# Redesigning a minibinder against thioredoxin

A tryptophan sits just before the two active-site cysteines of thioredoxin, a small protein that reduces disulfide bonds. Its broad ring offers a binder a surface to pack against, and it lay within the site covered by the 84-residue minibinder followed here.

Thioredoxin sequence: MAHPTDTSDATFEQDVLKNEQPVLVDFWAPWCGPCRMVAPVVEELSGDYDGRVKFVKLNTDENPGVSAKYGIRSIPTLLIFKGGEAVGQVVGFRPKSDLAKHLEAALATTTA

Starting binder sequence: SRYLVRRLREFFSQVLGTDDEREIDMAMYLFEMSSEGMLEYYGLDDDNEEDVERFIEIKRSWRDDPDYRREMRRGVEARLRLYQ

Modelled complex:
Amino acid sequence: MAHPTDTSDATFEQDVLKNEQPVLVDFWAPWCGPCRMVAPVVEELSGDYDGRVKFVKLNTDENPGVSAKYGIRSIPTLLIFKGGEAVGQVVGFRPKSDLAKHLEAALATTTA
Amino acid sequence: SRYLVRRLREFFSQVLGTDDEREIDMAMYLFEMSSEGMLEYYGLDDDNEEDVERFIEIKRSWRDDPDYRREMRRGVEARLRLYQ
């Protein structure tokens, strides 16, 4: 049921910035081996956090606008948004426990 | 390290099925922008030749994956068109 959905340069504002709940964004590309390793981990987290966090993914080869705006220079990169602001970032491949730790820290952040 | 670079270049030559230096250079670039955390995750020192061989052996499953090979070929070709 719950799993990451695609977003794009055209839809990012609505899918992420205006979303009521926190959003985790998975920046990836099809040629990226480590991105393929992190995908099932993000899928598991999307189930664990169903109803609390929205999960989306953005193909950086097809969507350079958002990638440039947030300075994405390495993939995989996970950005966590809360109230339209980036409040967490994980660069590179990390195991599930590390990603969950970053996600919980971001959820605890009070946005102005 | 020089040893890791040489072994990775051989690996990507096999993945792409090419000896074209421009294609291999591009694959190395894509690797560099996507490799953060991998050596640390596996606990490998890239200055140690035995560790480099373990890293390459771990990546053999990717070489044998036709989806990975296809997407790597596509990524390399798309990027090389931008430089023509």

All structures and binding effects described here were predicted by computation, not measured.

In the starting model, Leu30 and Met33 of the binder's second helix rested on that tryptophan, target Trp31. Binder Met33 and Glu36 made backbone hydrogen bonds to target Ile75 and Phe93, respectively. Binder Met38, Tyr41 and Trp62 shared a nonpolar patch including target Pro34, Met37 and Phe93, while binder Arg79 formed a salt bridge with target Asp61. Each trial altered the current lead, the best design so far, which initially was this one.

## 1. Positions 36 and 71

Changing binder glutamate 36 to methionine and glutamate 71 to tyrosine gave much lower predicted affinity. From its loop, Glu36 had lain against target Val91 and Gly92 and bonded to the backbone of target Phe93. Methionine lost these contacts and only grazed target Ser74. In the fifth helix, Tyr71 kept target Pro30 and added Trp31, and binder Asp65 gained a salt bridge to target Arg36. Losing the loop's attachment probably outweighed the gains, though neither replacement was tested alone.

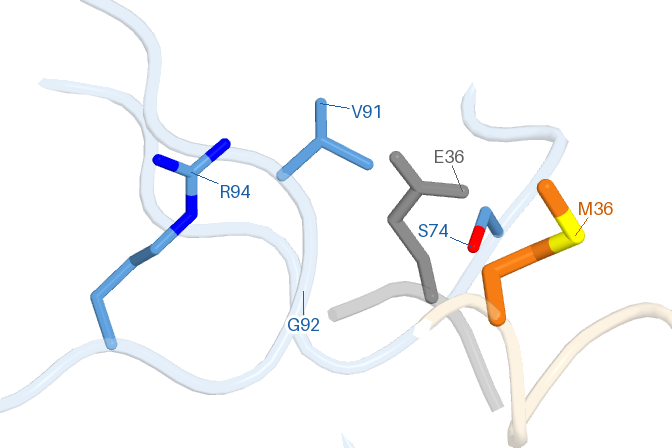
Glutamate 36 to methionine, with the old side chain gray, the new one orange, and target Ser74, Val91, Gly92 and Arg94 blue. Dashes in these pictures mark polar contacts in a single prediction; the text goes by what most predictions agree on, which may be fewer bonds.

## 2. Positions 30 and 68

With leucine 30 changed to methionine and tyrosine 68 to asparagine, the binder ranked far lower. Met30 still met target Trp31. In the fifth helix, position 68 exchanged packing against target Gly33 for a hydrogen bond to target Arg36. Binder Trp62 also gained Arg36 but left target Pro34 and Met37, and binder Tyr41 left target Pro95. The new contacts seem to have been poor compensation for uncovering nonpolar surface.

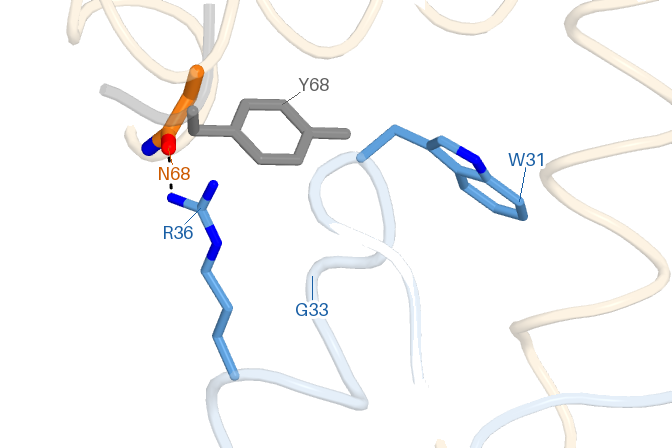
Tyrosine 68 to asparagine, beside target Trp31, Gly33 and Arg36.

## 3. Positions 36 and 75

The pairing of glutamate 36 to tryptophan with glycine 75 to valine was predicted to be deleterious. Binder Trp36 preserved the loop's contacts, and Val75 in the fifth helix settled against target Trp31, which glycine had scarcely reached. Binder Arg74 gained a salt bridge to target Asp61, but binder Met33 lost its contact with Trp31. That loss may have mattered, although the contacts do not clearly explain the decline.

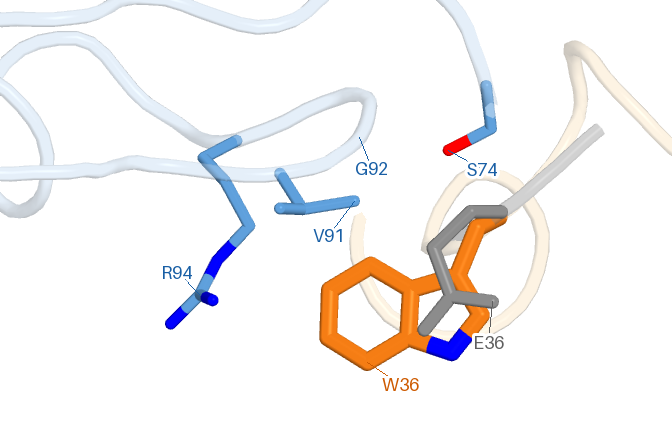
Glutamate 36 to tryptophan, near target Ser74, Val91, Gly92 and Arg94.

## 4. Positions 33 and 41

Changing methionine 33 to tyrosine and tyrosine 41 to leucine made the design much less likely to bind, by the model. Met33 had touched target Trp31 and hydrogen-bonded through its backbone to target Ser74 and Ile75. Tyr41, in the third helix, had covered target Phe93 and Pro95. The variant could not be placed reliably, so the cause could have been added bulk at 33, the missing ring at 41, or both.

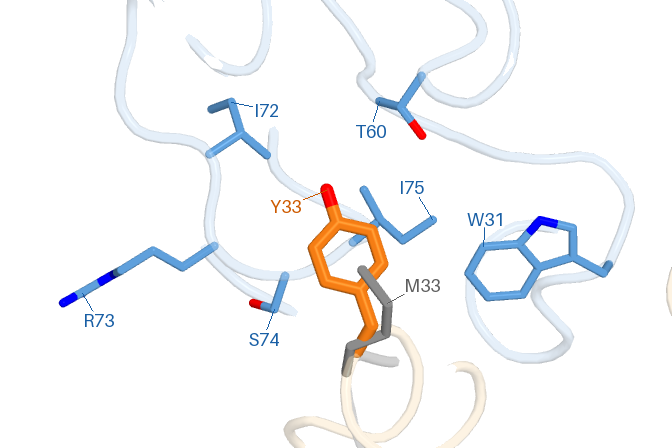
Methionine 33 to tyrosine, among target residues including Trp31, Arg73, Ser74 and Ile75.

## 5. Position 30

Predicted affinity was far lower after a single replacement, leucine 30 to phenylalanine. Leucine had leaned on target Trp31, whereas the variant yielded no dependable arrangement of the complex. Both side chains are hydrophobic, which suggests that size or shape mattered here beyond nonpolar character.

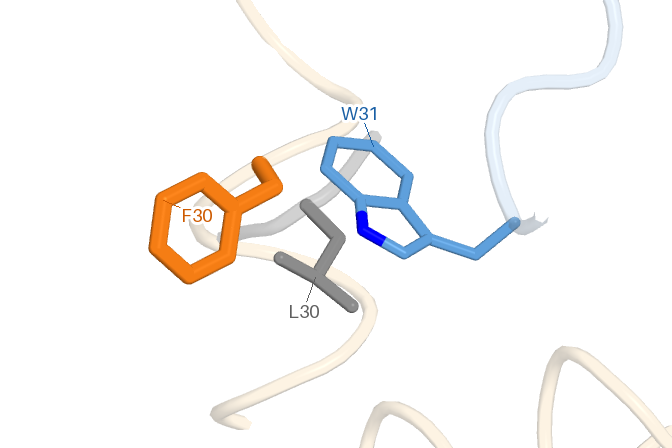
Leucine 30 to phenylalanine beside target Trp31, with the variant superimposed on the earlier design's pose.

## 6. Position 33

Changing methionine 33 to arginine was predicted to be neutral, and the starting design remained the current lead. Arginine gave up the packing against target Trp31 but retained the backbone hydrogen bonds to target Ser74 and Ile75. Such bonds need no particular side chain, which may explain why a flexible, charged residue was tolerated.

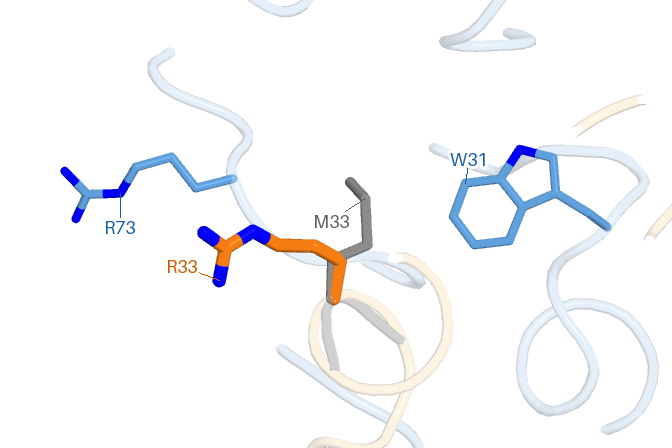
Methionine 33 to arginine, with target Trp31 and Arg73.

## 7. Positions 33 and 68

A variant combining methionine 33 to tryptophan with tyrosine 68 to glutamine ranked far lower. The original binder residues had engaged target Trp31, Ser74 and Ile75 from position 33, and target Gly33 from position 68. No trustworthy complex emerged for comparison. As in trial 4, an aromatic ring at 33 accompanied a large decline, but the second replacement prevented assigning blame.

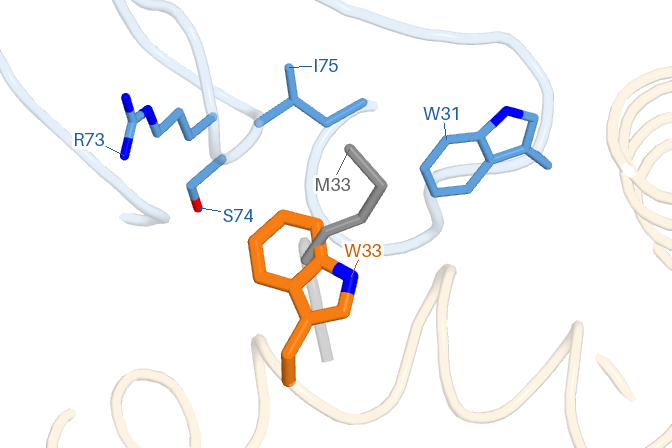
Methionine 33 to tryptophan, overlaid on the earlier design's pose near target Trp31, Arg73, Ser74 and Ile75.

## 8. Positions 62 and 68

Together, tryptophan 62 to tyrosine and tyrosine 68 to glutamine were predicted to be strongly deleterious. Trp62, in the binder's fourth helix, had spanned target Gly33, Pro34 and Met37, with binder Tyr68 also lying on Gly33. Glycine leaves the backbone accessible to flat rings, so shrinking one ring and removing the other plausibly spoiled the fit. The variant's placement was too uncertain to confirm this.

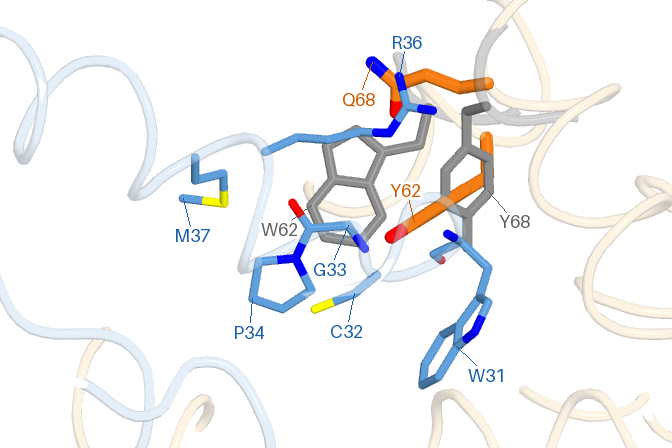
Tryptophan 62 to tyrosine and tyrosine 68 to glutamine, overlaid on the earlier design's pose around target Trp31, Gly33, Pro34, Arg36 and Met37.

## 9. Position 33

Changing methionine 33 to isoleucine gave higher predicted affinity, and this variant became the current lead. Isoleucine kept the packing against target Trp31 and the backbone bond to target Ile75, although the bond to target Ser74 disappeared. No new contact accounted for the gain. A compact, branched side chain may have filled the space beside the tryptophan with less flexibility to surrender than methionine.

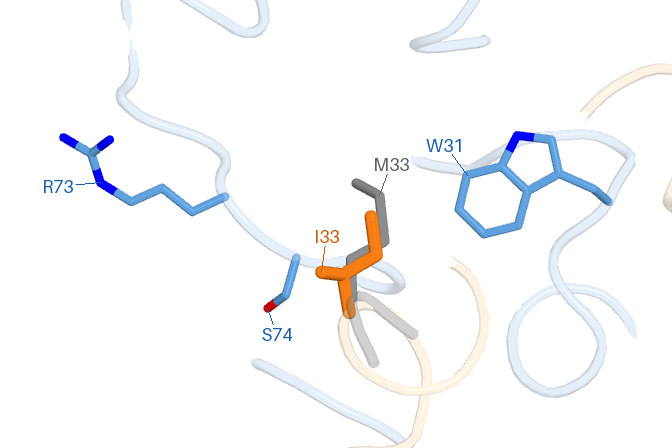
Methionine 33 to isoleucine, next to target Trp31, Arg73 and Ser74.

## 10. Positions 42 and 75

The binder ranked higher with tyrosine 42 changed to phenylalanine and glycine 75 to alanine, so both joined Ile33 in the current lead. Tyr42, in the third helix, had only brushed target Met37, whereas phenylalanine packed against both Met37 and Phe93. Ala75 made fuller contact with target Trp31, which binder Met72 now reached too. Binder Tyr41 added target Arg94, and binder Asp65 formed a salt bridge with target Arg36.

Removing a hydroxyl suits a nonpolar patch, and alanine both supplies a methyl group and favors a helix more than glycine does. Either replacement, or both, could have produced the gain.

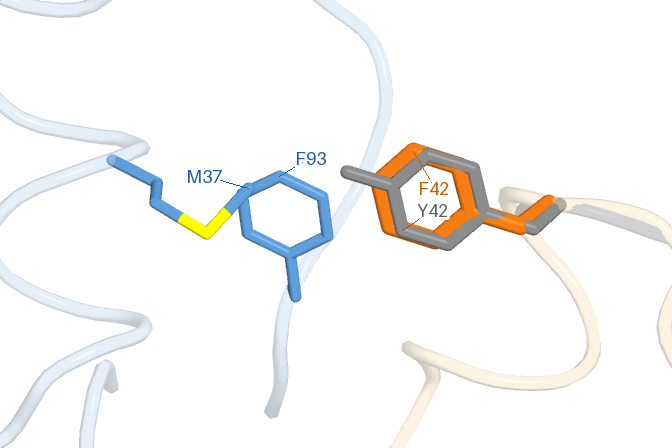
Tyrosine 42 to phenylalanine, with target Met37 and Phe93.

## 11. Position 42

By the model, changing phenylalanine 42 to arginine left the design far less likely to bind. The ring's contacts with target Met37 and Phe93 vanished, and arginine found no lasting partner. Binder Ser34, Glu36 and Tyr41 lost their packing against target Ile75, Gly92 and Arg94, respectively, although binder Ser34 and Glu71 gained target Trp31. A positive charge was probably ill suited to a nonpolar patch bordered by the target's own arginine.

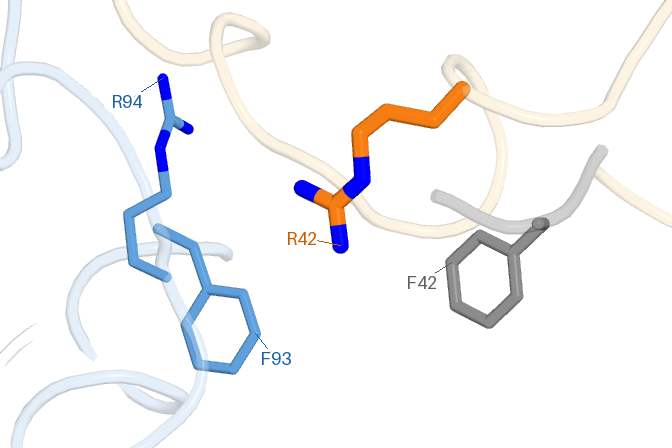
Phenylalanine 42 to arginine near target Phe93 and Arg94, with the old binder superimposed on the new pose.

## 12. Position 68

On its own, tyrosine 68 to asparagine was predicted to be highly deleterious. In the current lead, the binder's tyrosine lay across target Trp31, Gly33 and Arg36. With asparagine, the model could not settle on a bound arrangement. A short amide presumably could not cover the same surface, and losing this ring may also have contributed to the declines in trials 2, 7 and 8.

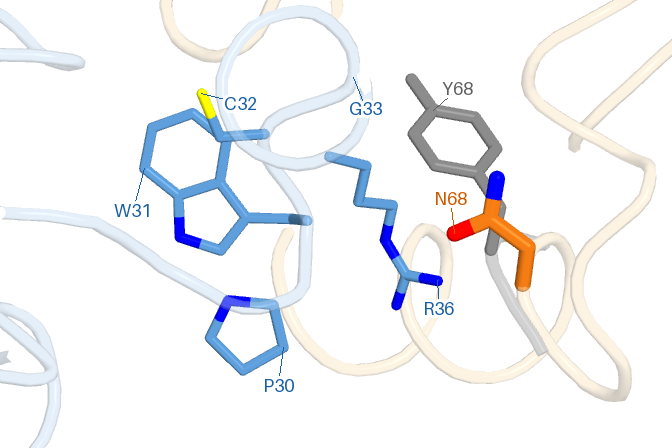
Tyrosine 68 to asparagine, overlaid on the earlier design's pose beside target Pro30, Trp31, Cys32, Gly33 and Arg36.

## 13. Positions 41 and 79

Much lower predicted affinity followed the change of tyrosine 41 to phenylalanine and arginine 79 to histidine. Phe41 retained target Phe93 and Pro95 but lost Arg94. In the fifth helix, histidine, which is shorter than arginine and usually uncharged, did not maintain the salt bridge to target Asp61. Binder Phe42 also left target Phe93 and binder Tyr68 left target Gly33, while binder Ser34 gained target Trp31. The broken salt bridge was a plausible cause, but was not isolated.

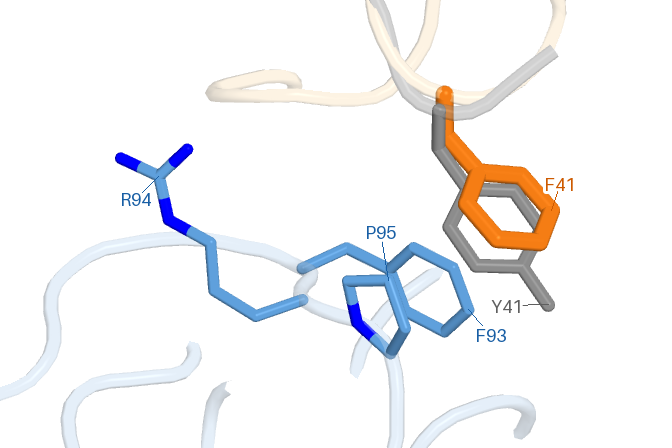
Tyrosine 41 to phenylalanine, alongside target Phe93, Arg94 and Pro95.

## 14. Positions 36 and 41

Changing glutamate 36 to phenylalanine and tyrosine 41 to phenylalanine produced a design that ranked lower. Phe36 kept the backbone bond to target Phe93 but no longer rested on target Gly92. Once again, binder Phe41 lost target Arg94 and binder Ser34 gained target Trp31. The repeated loss suggests that tyrosine's hydroxyl helped it reach the arginine, though its share of the decline remained unknown.

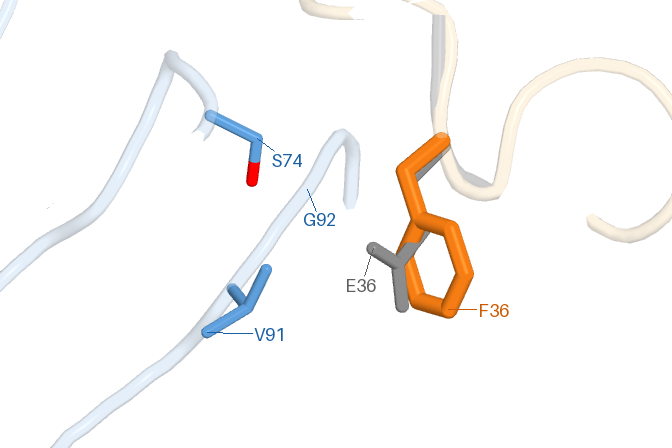
Glutamate 36 to phenylalanine, near target Ser74, Val91 and Gly92.

## 15. Positions 49 and 59

The replacements glutamate 49 to aspartate and lysine 59 to leucine were predicted to be beneficial as a pair, and both entered the current lead. Neither position, both in the binder's fourth helix, touched the target consistently before or after. Elsewhere, binder Ser34 gained target Trp31 and binder Phe42 lost target Phe93. These shifts do not explain the improvement, which might have come from an effect on the binder's own fold.

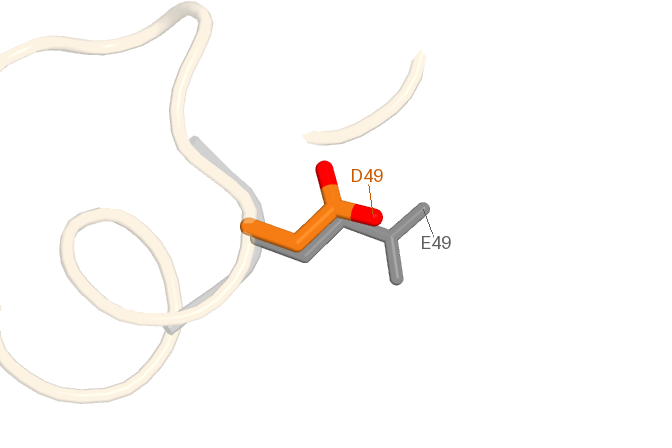
Glutamate 49 to aspartate, with no target residue near enough to be drawn.

## 16. Positions 30 and 33

With leucine 30 changed to phenylalanine and isoleucine 33 to glutamate, the design ranked far lower and was not kept. Phe30 still contacted target Trp31. Glu33, however, lost both that packing and the backbone bond to target Ile75, merely skimming target residues 73 to 75. Binder Ser34 traded target Trp31 for Pro34, and binder Arg79 lost its salt bridge to target Asp61. Burying a carboxylate may have been costly, but Phe30 alone had already been predicted to be deleterious in trial 5.

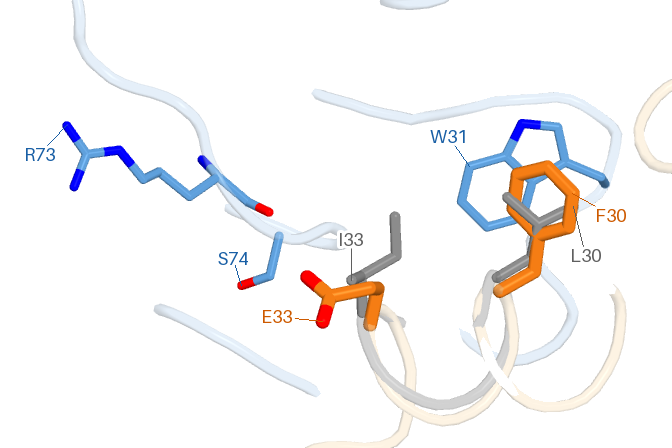
Isoleucine 33 to glutamate and leucine 30 to phenylalanine, with target Trp31, Arg73 and Ser74.

## The final design

The best design came from trial 15. It carried methionine 33 to isoleucine, tyrosine 42 to phenylalanine, glutamate 49 to aspartate, lysine 59 to leucine and glycine 75 to alanine. It ranked far higher than the start, and its interface was predicted with confidence.

Final binder sequence: SRYLVRRLREFFSQVLGTDDEREIDMAMYLFEISSEGMLEYFGLDDDNDEDVERFIEILRSWRDDPDYRREMRRAVEARLRLYQ

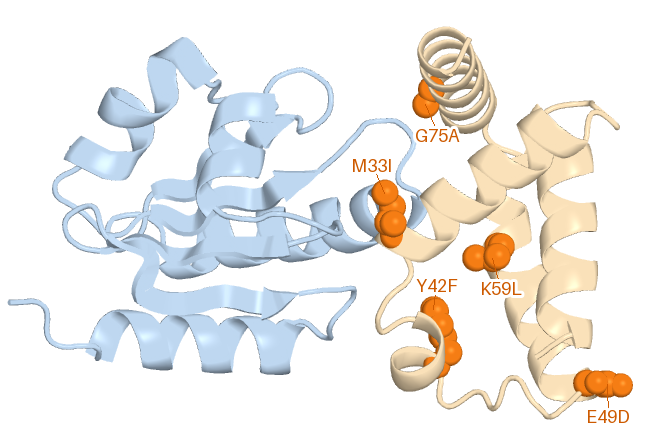
The final complex, with thioredoxin pale blue, the binder pale orange, and side chains that differ from the start as orange spheres.

## What thioredoxin wants from a binder

The predictions favored surrounding target Trp31 with nonpolar, nonaromatic side chains, supplied by binder Leu30, Ile33, Met72 and Ala75. Rings were favored on the neighboring surface, with binder Trp62 and Tyr68 over target Gly33, binder Phe42 on target Met37, and binder Tyr41 along target Phe93 to Pro95. Binder Met38 also covered this patch but was never varied.

The best model kept backbone hydrogen bonds from binder Ile33 and Glu36 to target Ile75 and Phe93. It also matched charges, pairing binder Arg79 with target Asp61, and binder Asp65 and Asp67 with target Arg36. Away from the interface, binder Asp49 and Leu59 were favored together.

The predictions argued most directly against phenylalanine at binder position 30, arginine at 42 and asparagine at 68, each tested alone. Paired replacements gave less certain grounds for avoiding aromatics or glutamate at 33, and for leaving binder Glu36, Tyr41, Trp62 and Arg79 in place.